User: The target is the rRNA maturation RNase YbeY from the FCB group: MESDKPPHGSSDPSVEFVLDRPASELKNLELIVQEMIKGAVEFIICDPGIMKVLNSRWRKINRPTDVLTFDLSSDEDRYPAGVVYVDGRMAPPLTEVLERVFHGYLHLCGWTHDTEKDAEEMNARTQALVREAVEITEKEYS
The starting design is a 92-residue minibinder: MSWKERIRRRLRWGFRRERRRLEIRDAVVVITAAIVAAYYSGDISFEEVEKMLDVVFGDFSGEDFVIEGEDEDELEAVEDAFINALEAALRR

Here is the predicted structure of the unmutated complex.
Amino acid sequence: MESDKPPHGSSDPSVEFVLDRPASELKNLELIVQEMIKGAVEFIICDPGIMKVLNSRWRKINRPTDVLTFDLSSDEDRYPAGVVYVDGRMAPPLTEVLERVFHGYLHLCGWTHDTEKDAEEMNARTQALVREAVEITEKEYS
Amino acid sequence: MSWKERIRRRLRWGFRRERRRLEIRDAVVVITAAIVAAYYSGDISFEEVEKMLDVVFGDFSGEDFVIEGEDEDELEAVEDAFINALEAALRR
Repeated sequence: MESDKPPHGSSDPSVEFVLDRPASELKNLELIVQEMIKGAVEFIICDPGIMKVLNSRWRKINRPTDVLTFDLSSDEDRYPAGVVYVDGRMAPPLTEVLERVFHGYLHLCGWTHDTEKDAEEMNARTQALVREAVEITEKEYS
Repeated sequence: MSWKERIRRRLRWGFRRERRRLEIRDAVVVITAAIVAAYYSGDISFEEVEKMLDVVFGDFSGEDFVIEGEDEDELEAVEDAFINALEAALRR
């Protein structure tokens, strides 16, 4: 019997990290994000070379970004679906990785930063999610 | 495992996860993630990523078709079409 992925049976989040960081740090990040994230969202931590190739081909826009989001959501979906690429360049602190992860997640949830008010609201929500993730980490490590 | 087997497995997983009518644009998202995963698994080189993504965002982005996600024969045919196109790109 050939090996295959587990059968689909859930709308629970699917979190996948492509390593460009120490495995133990990414494992903890994955577990925390899986606890907090709803939706069929894949998070891919990748290097600057991959981010450059993806950005040049996918978006063709002159916007600096440490995050690229690819939406797979439909009007029928209760939760977001898609793929979020996060730049793992220069081994940023855990909080910066979390900011990028939640920023991408909020985009898939329909948040924007088209106005100053929208940007302030999105950033405030991002920081709240980061604080919650940090609290989970501190409880689990203590 | 060969890159063809690895990419096919992720395509199959991605298409089944969505369980809905997929346009080529959605399929492009799934295949892009499969290519990047194959790179980090060591199955393909960075140069091969570049060639494959050129095909995905060149040839496929101009296609207009819809995938009905519950027809296994249609899914397999779509997987084969993507795999064959990627293989041809590497041979150029």
How does it sit?

Expert: All structures and binding effects here are computed, not measured. Binder helix 2 lies along a largely hydrophobic surface, with V29 against target W58, F70, L72 and V83, V36 against I50 and Y85, and Y40 hydrogen bonding to D47. From helix 3, F46 meets target I50 and V53, while D54 pairs with R57. From helix 1, R10 forms salt bridges with target E16 and E42.

User: What does W13T+V28L+F57Y do?

Expert: It is predicted to be harmless, and the starting design remains the incumbent. Y57 keeps the aromatic packing on target R57 and W58. L28 only grazes target W58, and T13 gives up P6 and H8, suggesting those contacts matter little here.

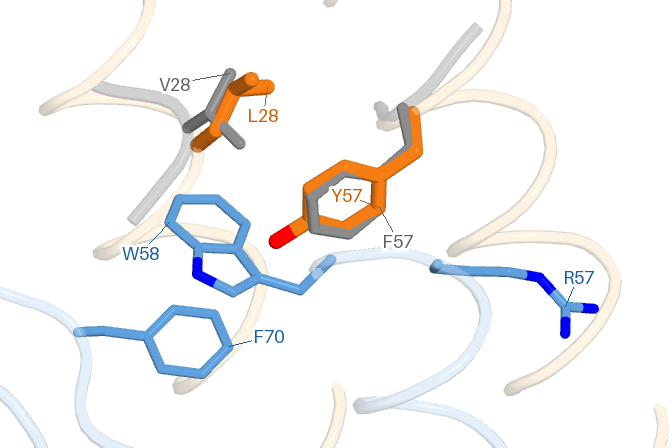
F57Y and V28L near target R57, W58 and F70, with old side chains gray, new ones orange and target residues blue. Throughout, dashed lines are the polar contacts of just the one model drawn; a bond that most other predictions lack is treated as absent in the text.

User: And R12S+W13E?

Expert: Predicted affinity holds steady, so the incumbent stays. Position 12 has no stable contact either way. Removing the tryptophan again releases target P6 and H8, a loop contact that appears dispensable.

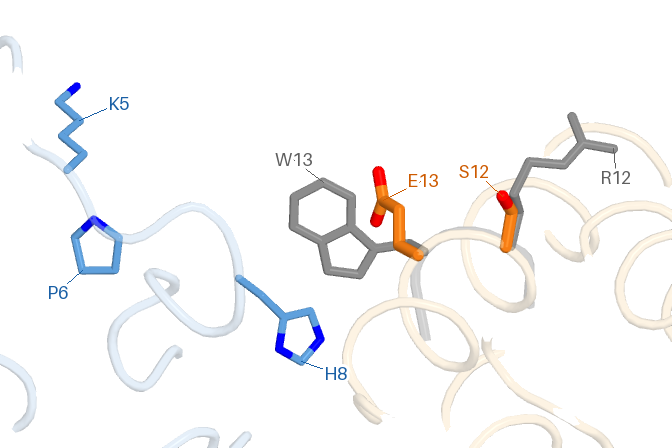
W13E and R12S near target K5, P6 and H8.

User: How does R16L+V29P fare?

Expert: Predicted affinity falls. Neither residue at 16 holds the target. P29 keeps valine's partners, but binder V36 loses target Y85. Proline lacks the amide hydrogen a helix uses, so it may distort helix 2.

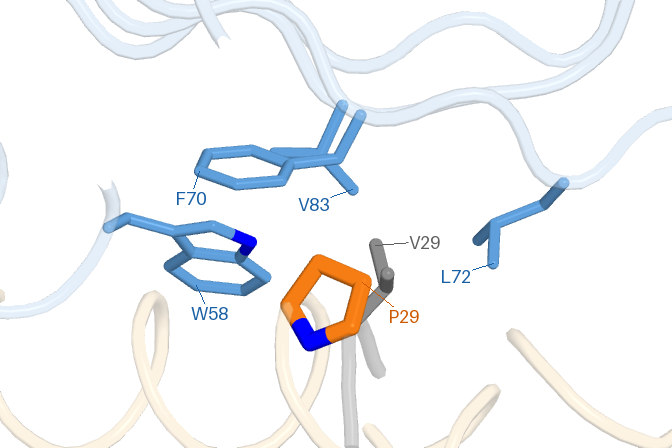
V29P near target W58, F70, L72 and V83.

User: What about R20N+T32P?

Expert: This candidate is predicted to be very harmful, with no reliable binding arrangement. Binder R20 has no steady contact, and T32 only brushes target L54 and Y85. A proline disrupting helix 2 is a likelier cause than lost contacts.

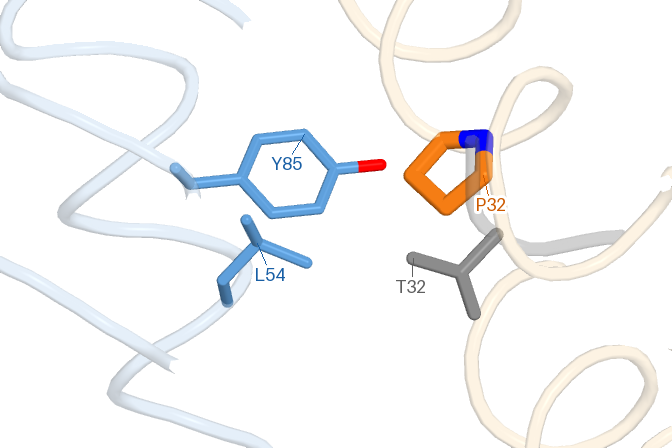
T32P near target L54 and Y85.

User: What happens with V28Y+D54W?

Expert: The pair is predicted to be harmful. Y28 rests on target W58 as valine does, but W54 hardly reaches target R57. Losing the aspartate's salt bridge to that arginine is a plausible cost.

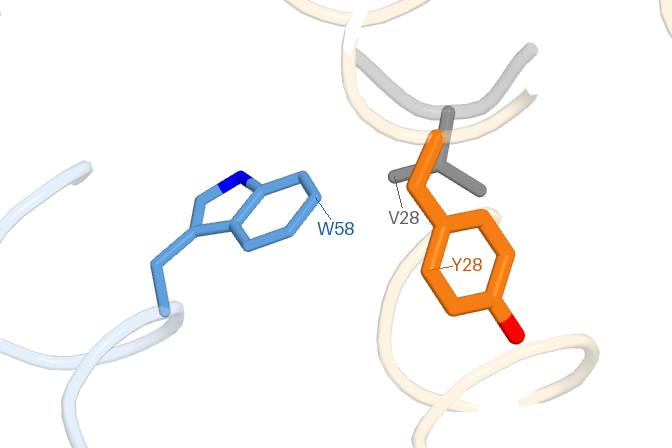
V28Y beside target W58.

User: And Y39F+Y40D+V49P?

Expert: Predicted affinity falls sharply, and the binder has no trustworthy placement. In the incumbent, Y39 and Y40 cover target I50, which V49 skims, and Y40 bonds to D47. Aspartate could repel that acid, while proline could break helix 3.

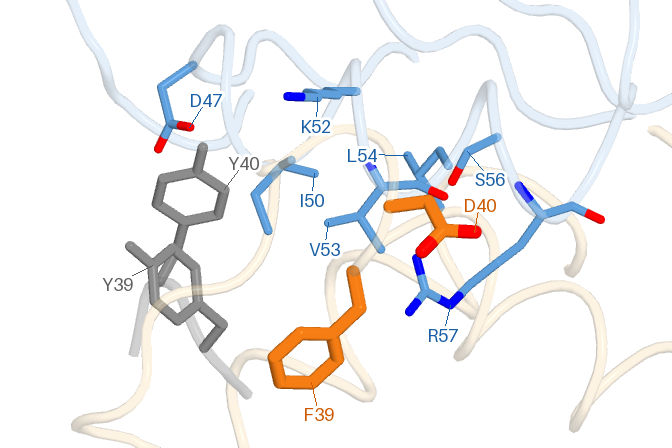
Y40D and Y39F laid onto the earlier design's pose, near target D47, I50, V53 and L54.

User: What does F15Y+R17L+V29I do?

Expert: Predicted affinity rises, making this the incumbent. I29 keeps target W58, F70, L72 and V83, and its extra carbon may fill that pocket better. L17 settles on target A40, which arginine only grazes, while position 15 stays free. Binder R19 also gains a salt bridge to target E76. No single change can be credited.

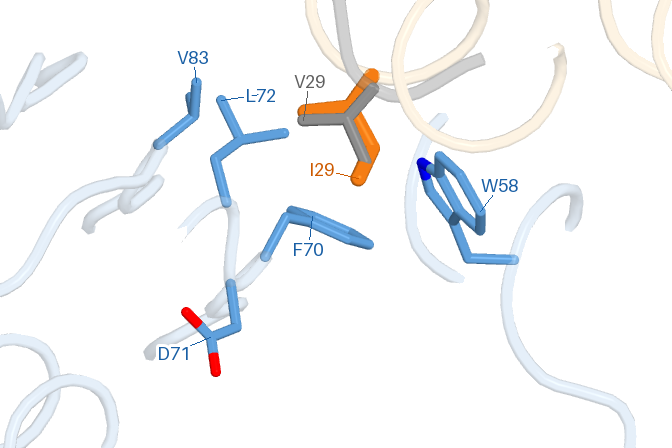
V29I among target W58, F70, D71, L72 and V83.

User: How about R6K+I29L+F46L?

Expert: It is predicted to be strongly harmful. L29 loses target V83, and L46 barely reaches I50 and V53, where phenylalanine packs. Position 6 has no steady contact either way. Hydrophobicity alone seems insufficient without the matching shape.

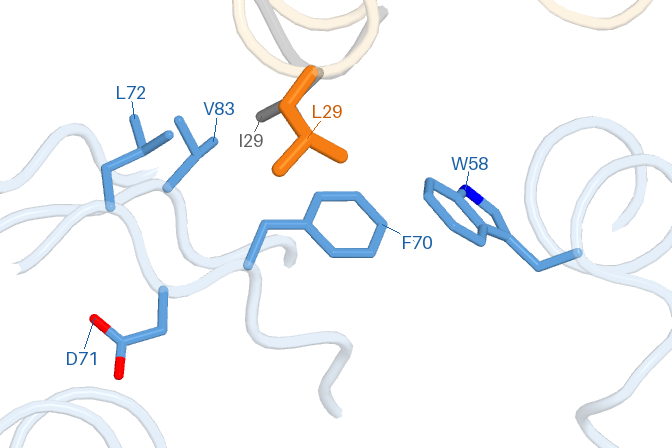
I29L among target W58, F70, D71, L72 and V83.

User: And R6H+A37R+Y39V?

Expert: Predicted affinity falls. Position 6 stays free, and R37 trades alanine's contact with target V18 for salt bridges to E16 and E42. V39 nearly loses target I50, and binder F46 slips off G49 and V53. The new charge pairs apparently cannot replace that packing.

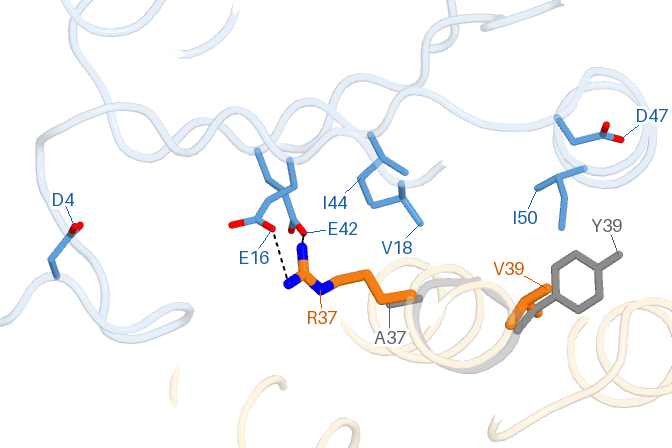
A37R and Y39V near target E16, V18, E42 and I50.

User: What comes of L17M+R25Y?

Expert: These changes are predicted to be harmful. M17 leaves target A40, Y25 loses arginine's faint touch on D71, and binder I29 comes off W58. The hydrophobic fit seems to loosen.

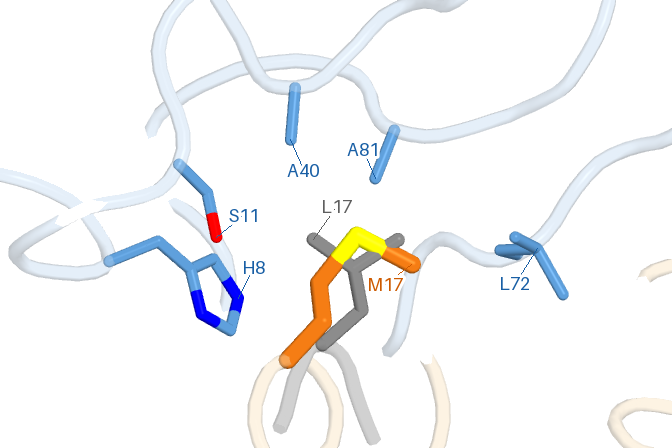
L17M near target A40, L72 and A81.

User: What about E18Q+E23P?

Expert: The pair is predicted to be helpful and becomes the incumbent. E18 only brushes target L72 and S73, whereas Q18 hydrogen bonds to the L72 backbone, plausibly because its amide can donate a hydrogen. Binder Y40 also gains target R89. Position 23, in a strand, makes no steady contact, though proline could contribute indirectly.

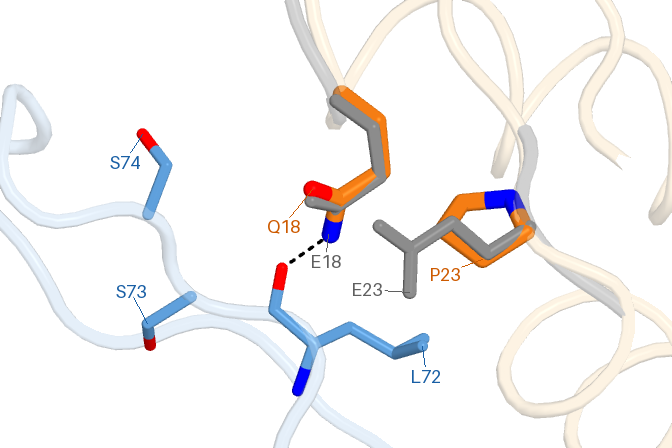
E18Q and E23P with target L72, S73 and S74.

User: How does R16E+F57V fare?

Expert: Predicted affinity falls. E16 drops the contact that binder R16 now makes with target H8. V57 still meets target R57 and W58, but probably covers them less well than phenylalanine or tyrosine.

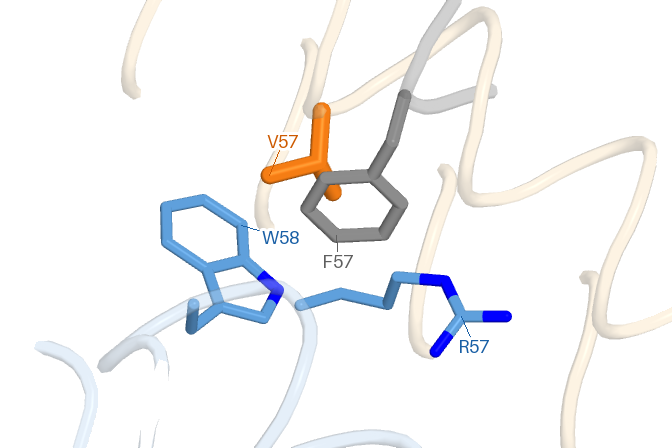
F57V beside target R57 and W58.

User: And R19Y+I29Y+D54W?

Expert: Predicted affinity falls steeply. Y19 swaps salt bridges with target E76 and D77 for a hydrogen bond to D77. W54 lies against target R57 but cannot pair with its charge. Y29 loses target V83 and reaches D71, perhaps being too bulky for the pocket.

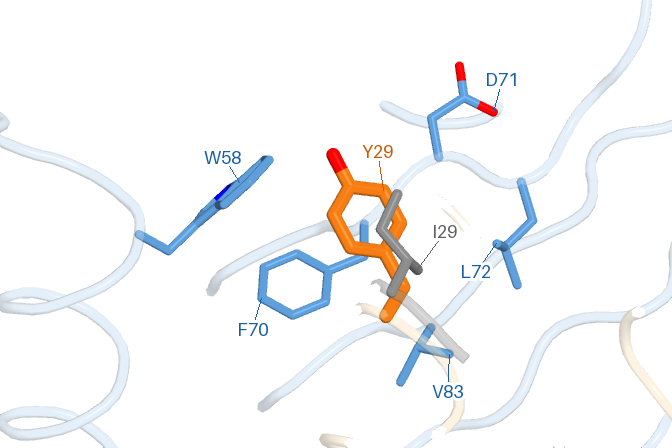
I29Y among target W58, F70, D71, L72 and V83.

User: What does Q18V+R19N+A37H do?

Expert: It is predicted to be harmful. V18 on the binder loses the bond to the target L72 backbone, and N19 lets go of E76 and D77. H37 keeps target V18 and adds a bond to E42, which seems too little compensation.

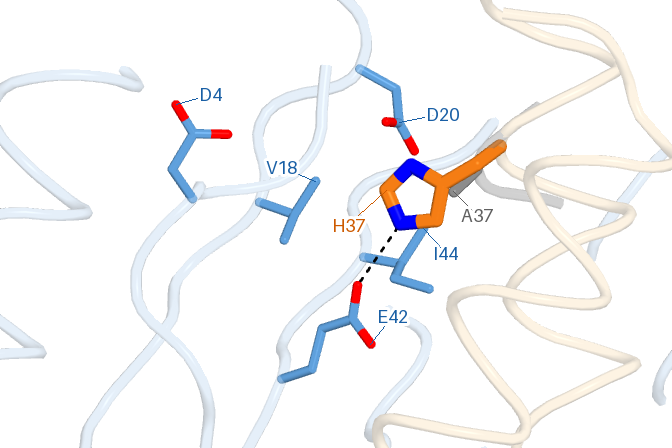
A37H near target V18, D20, E42 and I44.

User: What about R10I+I29A?

Expert: Predicted affinity falls. I10 cannot form the salt bridges that arginine now makes with target D4 and E42. A29 retains only target F70, probably leaving the pocket underfilled. Either loss could be responsible.

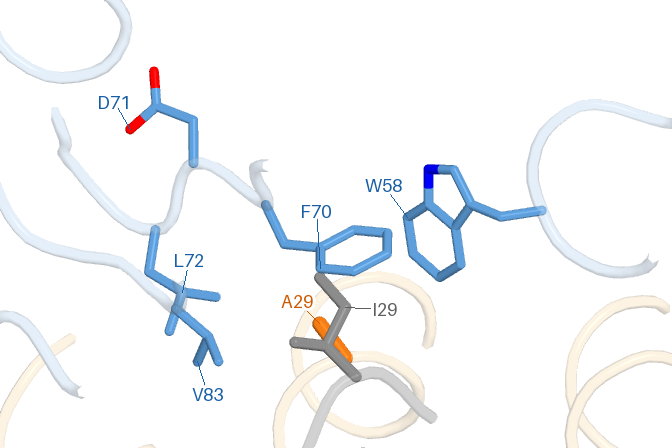
I29A among target W58, F70, D71, L72 and V83.

User: And R9W+R10H+A33V?

Expert: This candidate is predicted to be harmful. W9 gains target P7, where arginine only skims K5 and P6, but H10 loses the salt bridges. V33 keeps target V83 without the backbone bond to Y85. Binder I29, V36 and A37 also shed contacts, suggesting the larger side chain displaces helix 2.

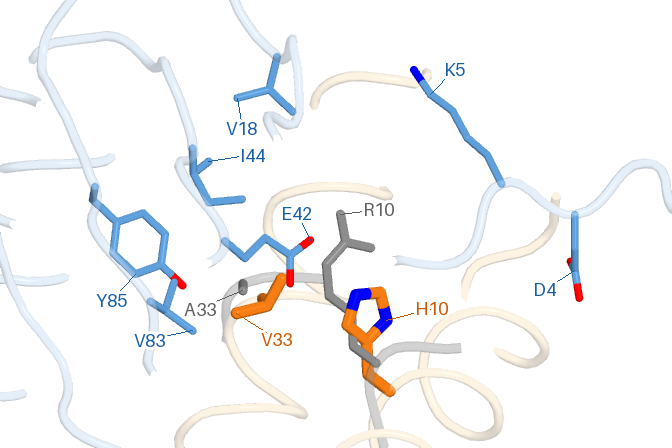
A33V and R10H near target D4, E42, V83 and Y85.

User: What happens with R16W+A33R+Y40W?

Expert: Predicted affinity falls. W16 loses target H8, and R33 abandons V83 and Y85 for E16, E42 and I44. W40 moves from target C46, D47, I50 and R89 to F17, V18 and L19. Both larger helix 2 side chains appear to need room elsewhere.

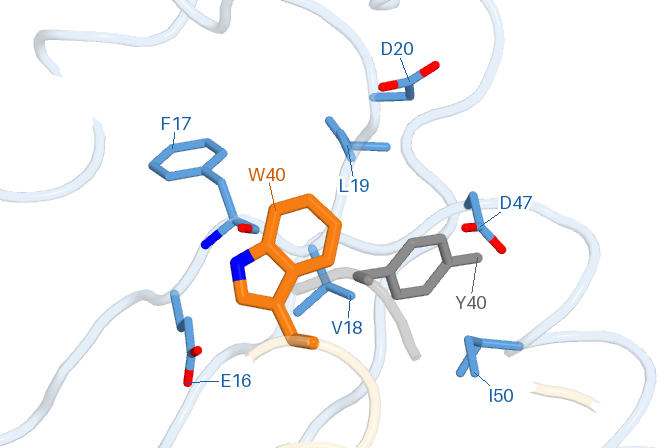
Y40W near target F17, V18, L19, D47 and I50.

User: How about M1Q+V36L+Y39Q?

Expert: It is predicted to be severely harmful. Q1 loses target D4, L36 keeps I50 and Y85 but loses L54, and Q39 leaves I50. Binder Y40 also loses I50 and its bond to the D47 side chain, so disrupted packing around target I50 is a likely cause.

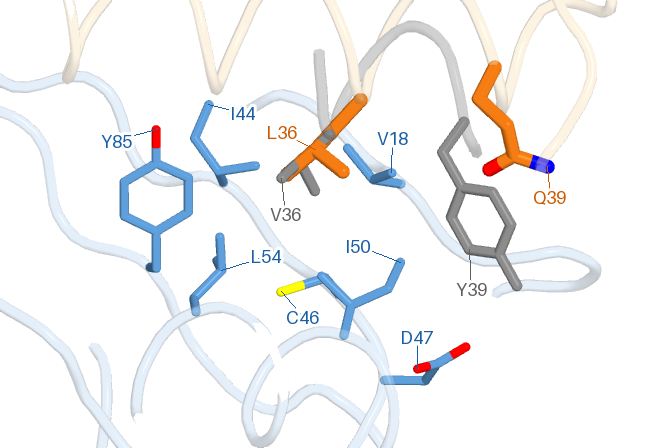
V36L and Y39Q near target D47, I50, L54 and Y85.

User: Which design is best overall?

Expert: The incumbent carrying F15Y+R17L+V29I and E18Q+E23P. Its predicted affinity is far above the starting design's, and its interface is modelled with confidence.

Its sequence is: MSWKERIRRRLRWGYRLQRRRLPIRDAVIVITAAIVAAYYSGDISFEEVEKMLDVVFGDFSGEDFVIEGEDEDELEAVEDAFINALEAALRR

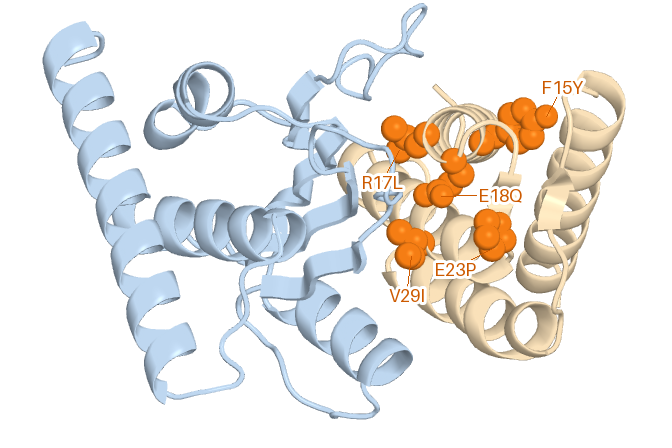
The final complex, with the target pale blue, the binder pale orange and side chains that differ from the start as orange spheres.

User: What does this target want from a binder?

Expert: The predictions favor an unbroken helix 2 with closely fitted side chains, although every candidate combines changes, so individual preferences are inferences. Binder position 29 suits isoleucine or valine against target W58, F70, L72 and V83. Small alanines suit 33 and 37. Binder V36, Y39, Y40 and F46 cover target I50, with Y40 also bonding to D47. An aromatic at 57 suits target R57 and W58, and leucine at 17 adds packing on L72 and A81.

Around this core, the predictions favor arginines at binder 10 and 19 facing target acids, aspartate at 54 facing target R57, and glutamine at 18 bonding to the target L72 backbone. They disfavor prolines within the contacting helices, extra bulk at 29, 33 or 37, and trading hydrophobic packing for new salt bridges.